Mutating a minibinder against a YtzH-like protein

The target was a YtzH-like protein from Sporolactobacillaceae: MSLTANDRLNLIKDILRTHHLDGAASSSEYQQLYRTAQTLINDSNEQVTNANETLQAISDYSAKGMSLSGYDDHITENKDNLNSWLQTLNHNHPSKGWFAQRL

The starting minibinder was: SSKRHVIRIYDLGGGDGIRSLTEDEARRLIASPDVPEDAKEVLREAIRDPDGFFYRVDPDGTIYELDPEEDTARELKPSDPAYKAIRAAIELLR

The predicted pose of the binder on its target:
Amino acid sequence: MSLTANDRLNLIKDILRTHHLDGAASSSEYQQLYRTAQTLINDSNEQVTNANETLQAISDYSAKGMSLSGYDDHITENKDNLNSWLQTLNHNHPSKGWFAQRL
Amino acid sequence: SSKRHVIRIYDLGGGDGIRSLTEDEARRLIASPDVPEDAKEVLREAIRDPDGFFYRVDPDGTIYELDPEEDTARELKPSDPAYKAIRAAIELLR
């Protein structure tokens, strides 16, 4: 069976969060981000469509990351973006039950 | 202690959601006498090559192994070493 849209969003959020919090990345993480973001962009799912601008930005961030030999500057330059993208994905995430888990 | 993330777990039934297991936490499980040896081997592999270990836990407790490159979700059986490893990881992270 295939990954669900929710699986793909969780993968993106997890990797972005670790880039933001840990300040470290790998080439395979950028490849995973890029492929997963592109899949969600190309999916006509209505809930994901509300985040298409953010998914495109994550795709661009990831494409650039894949071209680099070191990632520290790229992460630092995108620290505010990483946080903003995470906030947007959390607001528009299809599994809203997680965000409604009565914090 | 390493803060490198080696296994990613999307726990849909536990209320926490996304949880990444660090190398340090994986090594704690490997050192535990309560963790089966076949489960420890999964943890050792995740430490060696962390980019391939993604799992989802559904609310009913079913665990899926996720492969983003192949776009597959495979249900794990309780006898699978990876099932045992993820159950141990969830217990540690709770």

All structures and effects described here are computational predictions, and real binding may differ.

The first mutant, K3->Y/R8->T/L66->R, gave a large predicted loss. It could not be placed reliably on the target. Binder R8, on the first strand, had formed salt bridges with target D14 and E29, which a short, neutral threonine cannot do. Binder L66, on the fourth strand, had rested against target L3 and D7, while loop residue K3 only grazed target D22. Any of the three could have contributed, and the starting sequence remained the working design.

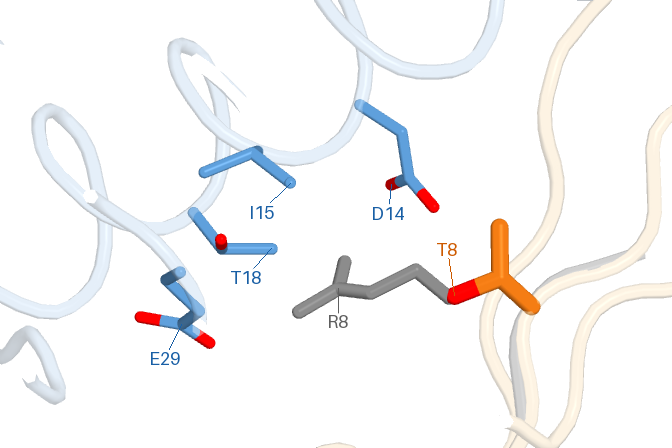
R8->T overlaid on the earlier pose, with the old side chain gray, the new one orange and target D14, I15, T18 and E29 blue. In every panel, a dashed line is a polar contact in that particular model; the description keeps to bonds found in a majority of the models.

With R8->K/F54->E/A73->I, predicted affinity was much lower, again with no dependable complex. F54, on the binder's third strand, had covered target L11 and Q32, and a charged glutamate would probably sit poorly against that leucine. The mutant also shortened the basic side chain at binder position 8 and enlarged the one beside target M1, so the cause was not isolated.

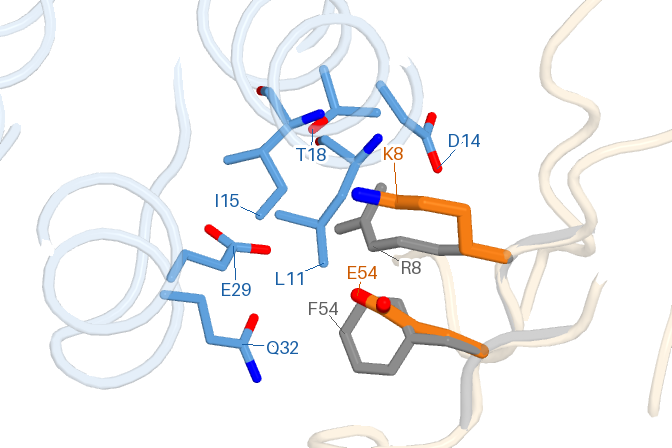
R8->K and F54->E overlaid on the earlier pose, with target L11, D14, E29 and Q32.

R19->A/L66->V was predicted to be strongly deleterious, and its placement was uncertain. Binder R19, on the second strand, had no consistent target contact, which pointed tentatively to L66. A shorter valine may not reach target L3 and D7, although R19 could have mattered indirectly.

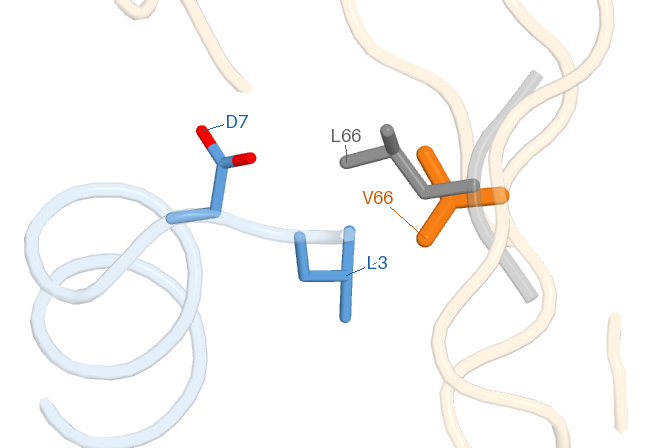
L66->V beside target L3 and D7.

The loop mutations G15->T/P68->I left predicted binding essentially unchanged. Binder position 15 stayed out of steady contact, and isoleucine met target L11 as proline had, apparently another acceptable nonpolar partner. Binder D71 lost its hydrogen bond to the backbone of target L3. Neither mutation was kept.

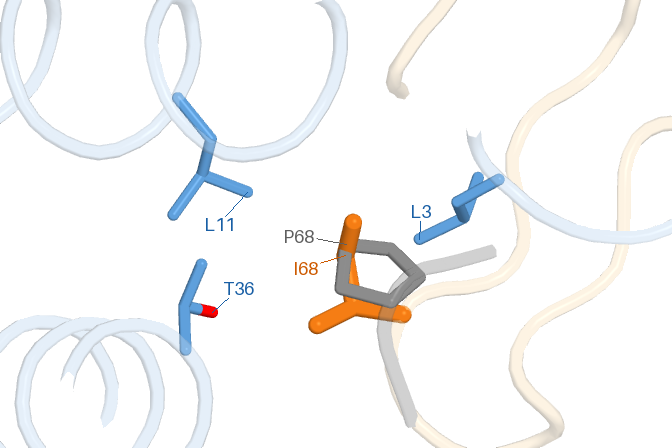
P68->I with target L3, L11 and T36.

For R8->F/L12->E/I18->V, predicted binding was reduced. Binder F8 lay against target D14 and I15 but could not replace the salt bridges. On the second strand, V18 traded target N10 and K13 for R17. Binder E12, in a loop, hydrogen-bonded to target N6 and N10 but brought its negative charge near target D7. The binder shifted and lost hydrogen bonds elsewhere, so the new contacts seemed insufficient compensation.

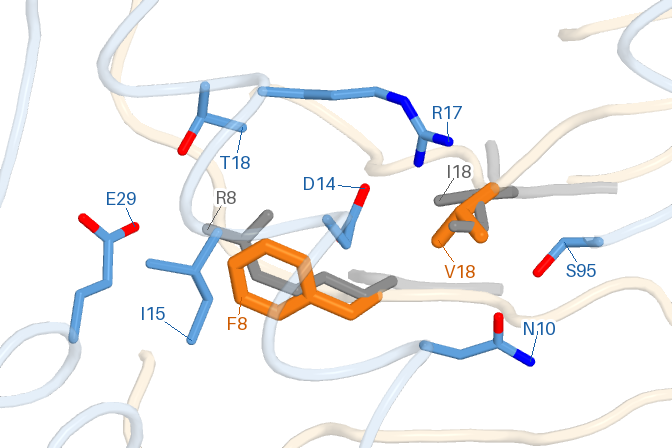
R8->F and I18->V among target N10, D14, I15, R17 and E29.

L12->F/L66->F produced a large predicted loss, with no convincing bound arrangement. Binder L12 had only brushed target N6 and N10, whereas L66 sat directly against target L3 and D7. Phenylalanine is hydrophobic too, so its bulk or shape may have been the problem.

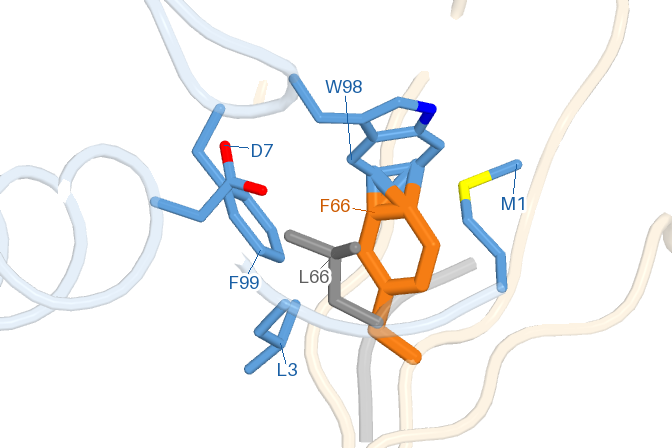
L66->F near target M1, L3 and D7.

I18->Q/A73->M lowered predicted affinity. On the binder's fifth strand, M73 preserved alanine's backbone hydrogen bond and contact with target M1. Binder Q18 kept target D14 but let go of N10 and K13, suggesting that a branched, nonpolar isoleucine fitted this helix surface better.

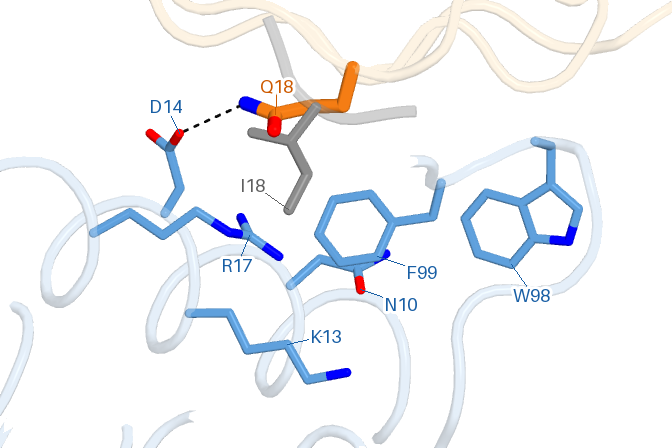
I18->Q facing target N10, K13, D14 and R17.

Predicted binding for H5->D/R8->F/D11->S was sharply reduced. Binder H5, in a loop, had touched target T18 and hydrogen-bonded to D22. Aspartate did neither, perhaps repelled by that acid. Binder F8 again lacked the salt bridges, and S11 made only glancing contacts. The binder moved, picking up target W98 and F99 while losing hydrogen bonds to target D14, S28 and Q32.

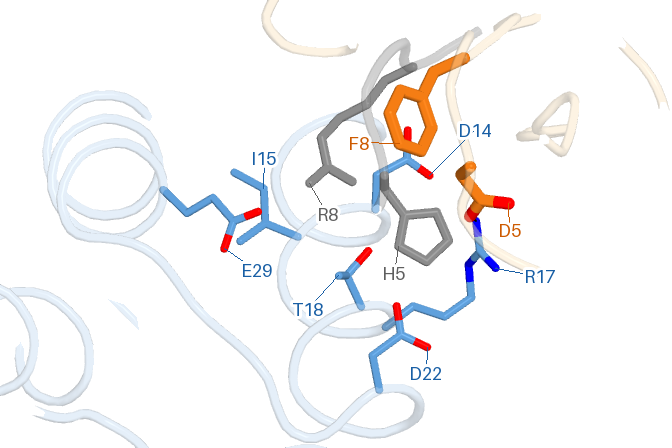
R8->F and H5->D with target D14, T18, D22 and E29.

R8->H/L66->E was predicted to be highly deleterious, and no reliable complex emerged. Histidine is shorter than arginine and mostly uncharged, making it an unlikely bridge between target D14 and E29. Glutamate at binder position 66 would also put an acid beside target D7 and the nonpolar L3.

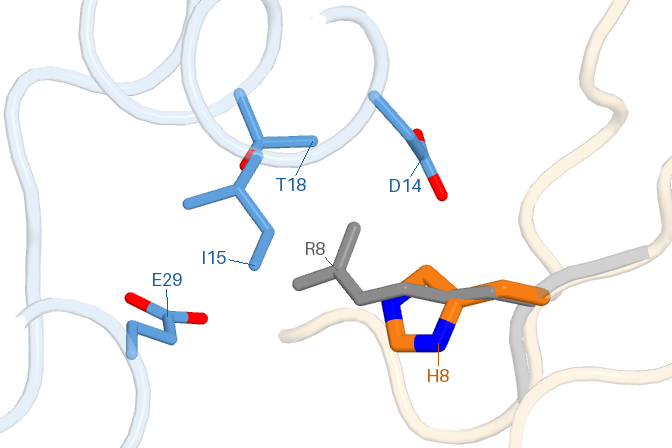
R8->H overlaid on the earlier pose, near target D14, I15, T18 and E29.

S20->P/D71->P brought another large predicted loss and an unresolved pose. Binder S20 had hydrogen-bonded to target D14, while binder D71 had bonded to the backbone of target L3 and paired with the target's R8. Proline offers neither side chain's chemistry and lacks a backbone NH, so it may also have distorted both strands.

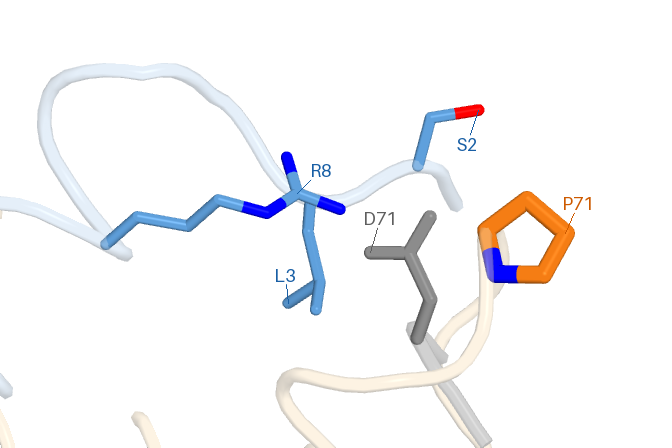
D71->P beside target S2, L3 and R8.

G17->I/D71->Q gave a predicted gain and became the working design. On the fifth strand, Q71 gave up the salt bridge to target R8 but hydrogen-bonded to it and to target T36, leaned on target L3 and R35, and paired backbone to backbone with L3. As the pose shifted, binder Y10 gained a hydrogen bond to target D14 and binder E69 a backbone hydrogen bond to target R35. Binder H5 loosened its hold, and binder R8 parted from target E29. Loop residue I17 made no lasting contact, so glutamine was the likelier contributor, though it was not tested alone.

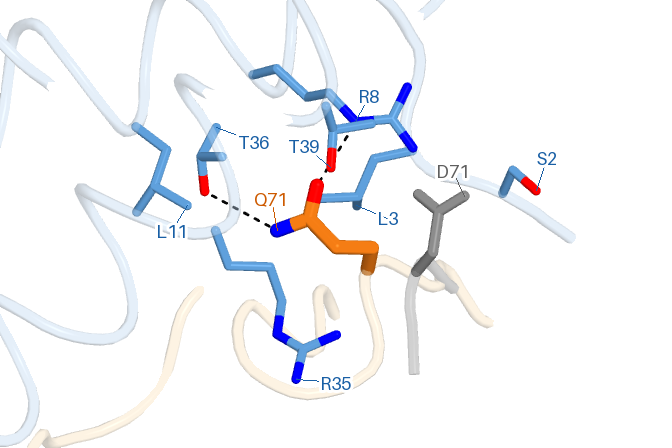
D71->Q among target L3, R8, R35, T36 and T39.

With D11->N/Y64->F/A73->L, predicted affinity was far lower than for this new working design. Binder F64, on the fourth strand, still met target M1, L73 added packing against target M1 and L3, and N11 only skimmed target D14. However, the binder shifted, and its R8 and Y10 lost some contacts with target D14 and N10. Extra bulk at one edge may have displaced the centre of the interface.

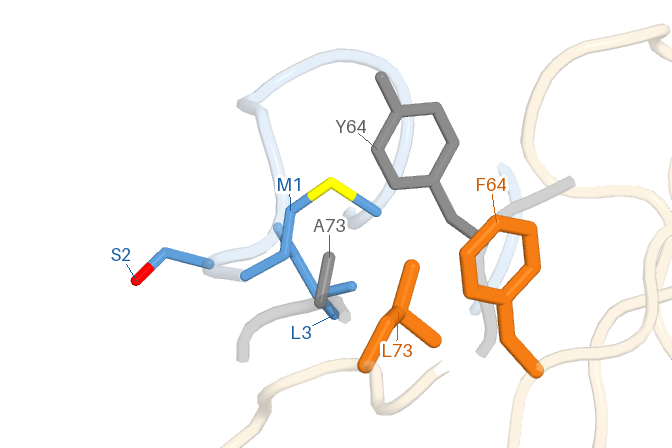
A73->L and Y64->F beside target M1, S2 and L3.

R19->Y/R56->K/Q71->F greatly reduced predicted binding. Binder F71 retained the backbone pairing and lay against target L3, R8, T36 and T39, but could not make glutamine's side-chain hydrogen bonds. On the third strand, K56 kept the salt bridge to target D7, although both it and binder L66 lost their packing there. Binder Y19 had no stable contact. The missing hydrogen bonds and the looser fit were both plausible causes.

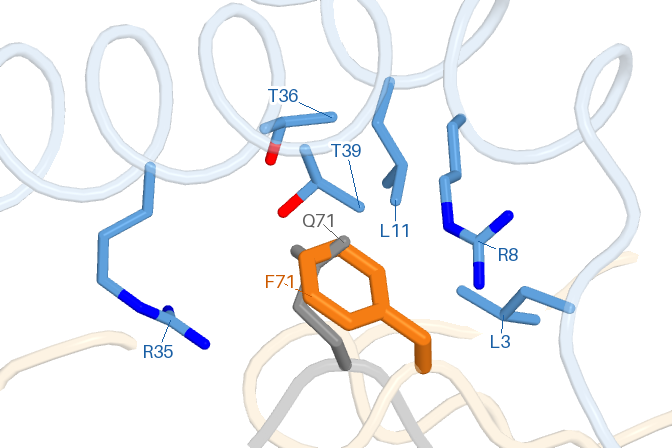
Q71->F with target L3, R8, T36 and T39.

L12->E/G15->P/D80->E was predicted to be beneficial, and all three loop mutations were carried forward. Binder E12 hydrogen-bonded to the amides of target N6 and N10, where leucine had made no steady contact. Binder P15 grazed target G97, and E80 stayed out of the interface. A pose shift restored the salt bridge from binder R8 to target E29 and brought binder D16 and I17 against target G97 and S95. The gain could have come from the new bonds, the repositioning or both.

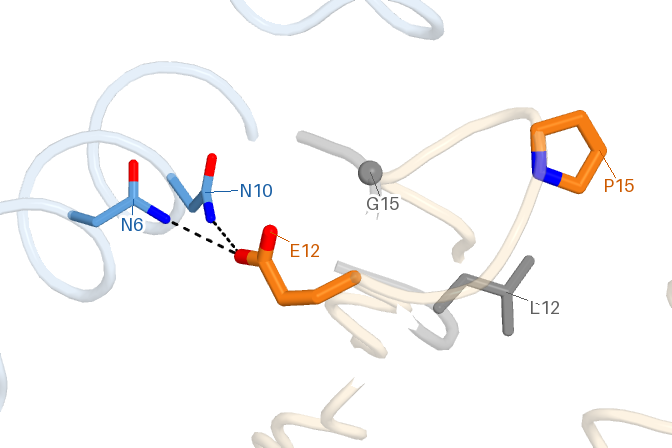
L12->E and G15->P with target N6 and N10.

H5->K/I17->V/R74->E improved predicted binding and became the working design. Binder K5 hydrogen-bonded to target T18, which histidine had been touching only lightly, and V17 kept the contact with target S95. On the fifth strand, E74 bonded to the backbone of target M1, where arginine had lacked a partner. Binder R8 and I18 gained hydrogen bonds to target T18 and R17, respectively, while binder S20 lost its bond to target D14. No single mutation could be credited.

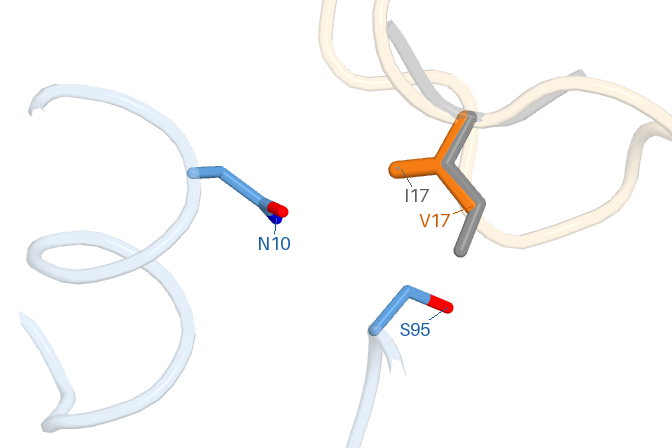
I17->V near target N10 and S95.

K5->Y/V17->I/F54->S led to a large predicted loss. Binder Y5 dropped the hydrogen bond to target T18, and I17 left target S95. The small, polar S54 scarcely reached target L11 and no longer met Q32, probably leaving that patch uncovered. Binder I18 also lost much of its hold on the target helix.

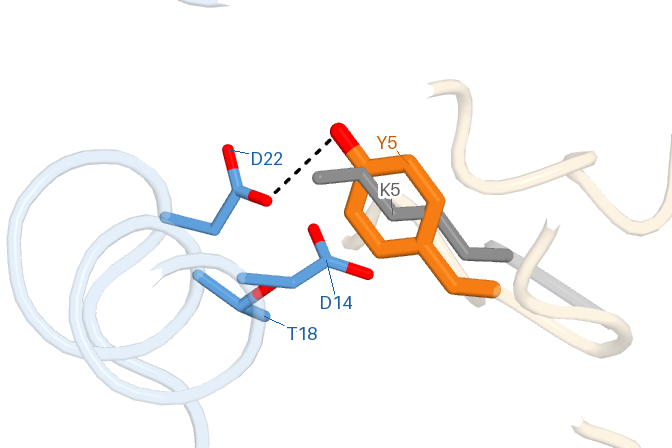
K5->Y beside target D14, T18 and D22.

For R8->K/Y10->L/E12->N, predicted affinity was lower. Binder K8 lost both salt bridges and the bond to target T18, although binder K5 now paired with target D14. Binder N12 lost the bonds to target N6 and N10. On the first strand, L10 still covered target N10, L11 and D14, but had no hydroxyl to offer D14.

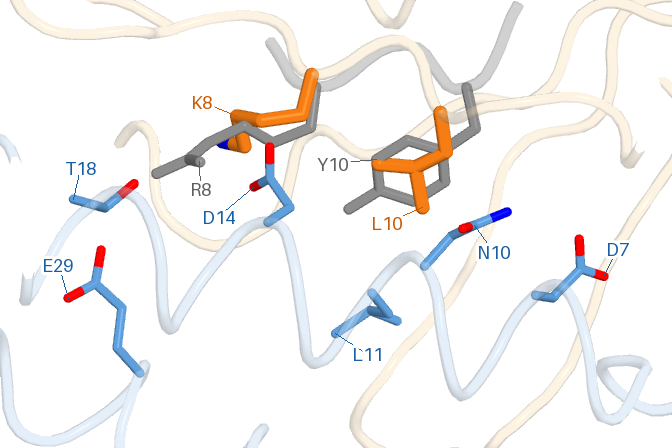
Y10->L and R8->K with target N10, L11, D14, T18 and E29.

R8->K/E12->L was predicted to be neutral and was not kept. Both binder positions lost their polar bonds, and binder K5 again formed a salt bridge with target D14, perhaps compensating. The contacts did not fully explain this tolerance. Comparison with the previous mutant suggested that losing Y10 had been the costly change there, though position 12 also differed.

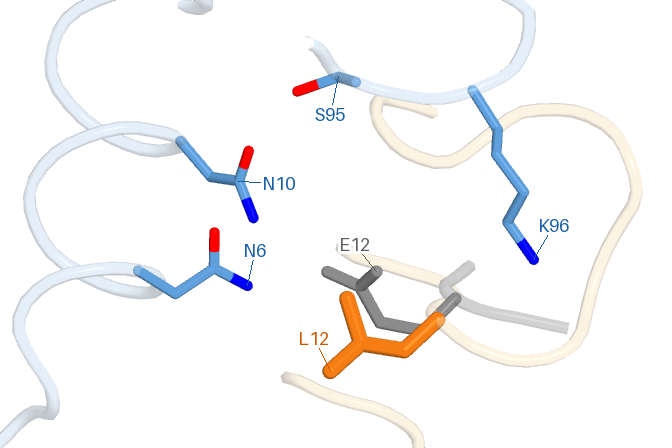
E12->L near target N6, N10, S95 and K96.

The best design overall carried H5->K/L12->E/G15->P/G17->V/D71->Q/R74->E/D80->E, and its predicted binding was greatly improved over the start, with a confidently modelled interface.

Its sequence was: SSKRKVIRIYDEGGPDVIRSLTEDEARRLIASPDVPEDAKEVLREAIRDPDGFFYRVDPDGTIYELDPEEQTAEELKPSEPAYKAIRAAIELLR

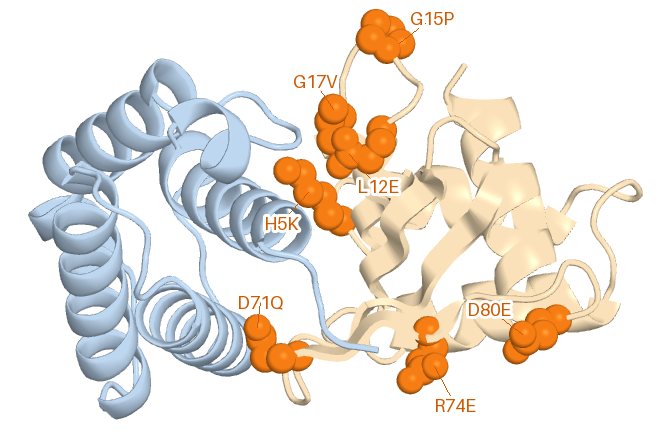
The final complex, with the target pale blue, the binder pale orange and side chains that differ from the start as orange spheres.

Against this target, the predictions favor a positive charge near target D14 and E29. Binder R8 supplied it, and lysine was tolerated there in one mutant with K5 nearby. They also favor Y10 for both packing and a hydrogen bond to target D14, I18 along the same target helix, F54 over target L11 and Q32, and L66 against target L3, with binder R56 pairing with target D7.

At the edges, the predictions favor polar partners: binder Q71 for target R8 and T36, K5 for target T18, and E74 for target M1, alongside backbone pairing from binder positions 71 and 73. Binder E12 suited target N6 and N10 but appeared dispensable. The predictions argue against uncharged residues at binder position 8, small or acidic ones at 54, replacing L66, enlarging A73 and putting proline in the contacting strands. Every mutant combined mutations, so these preferences for individual positions remain inferences.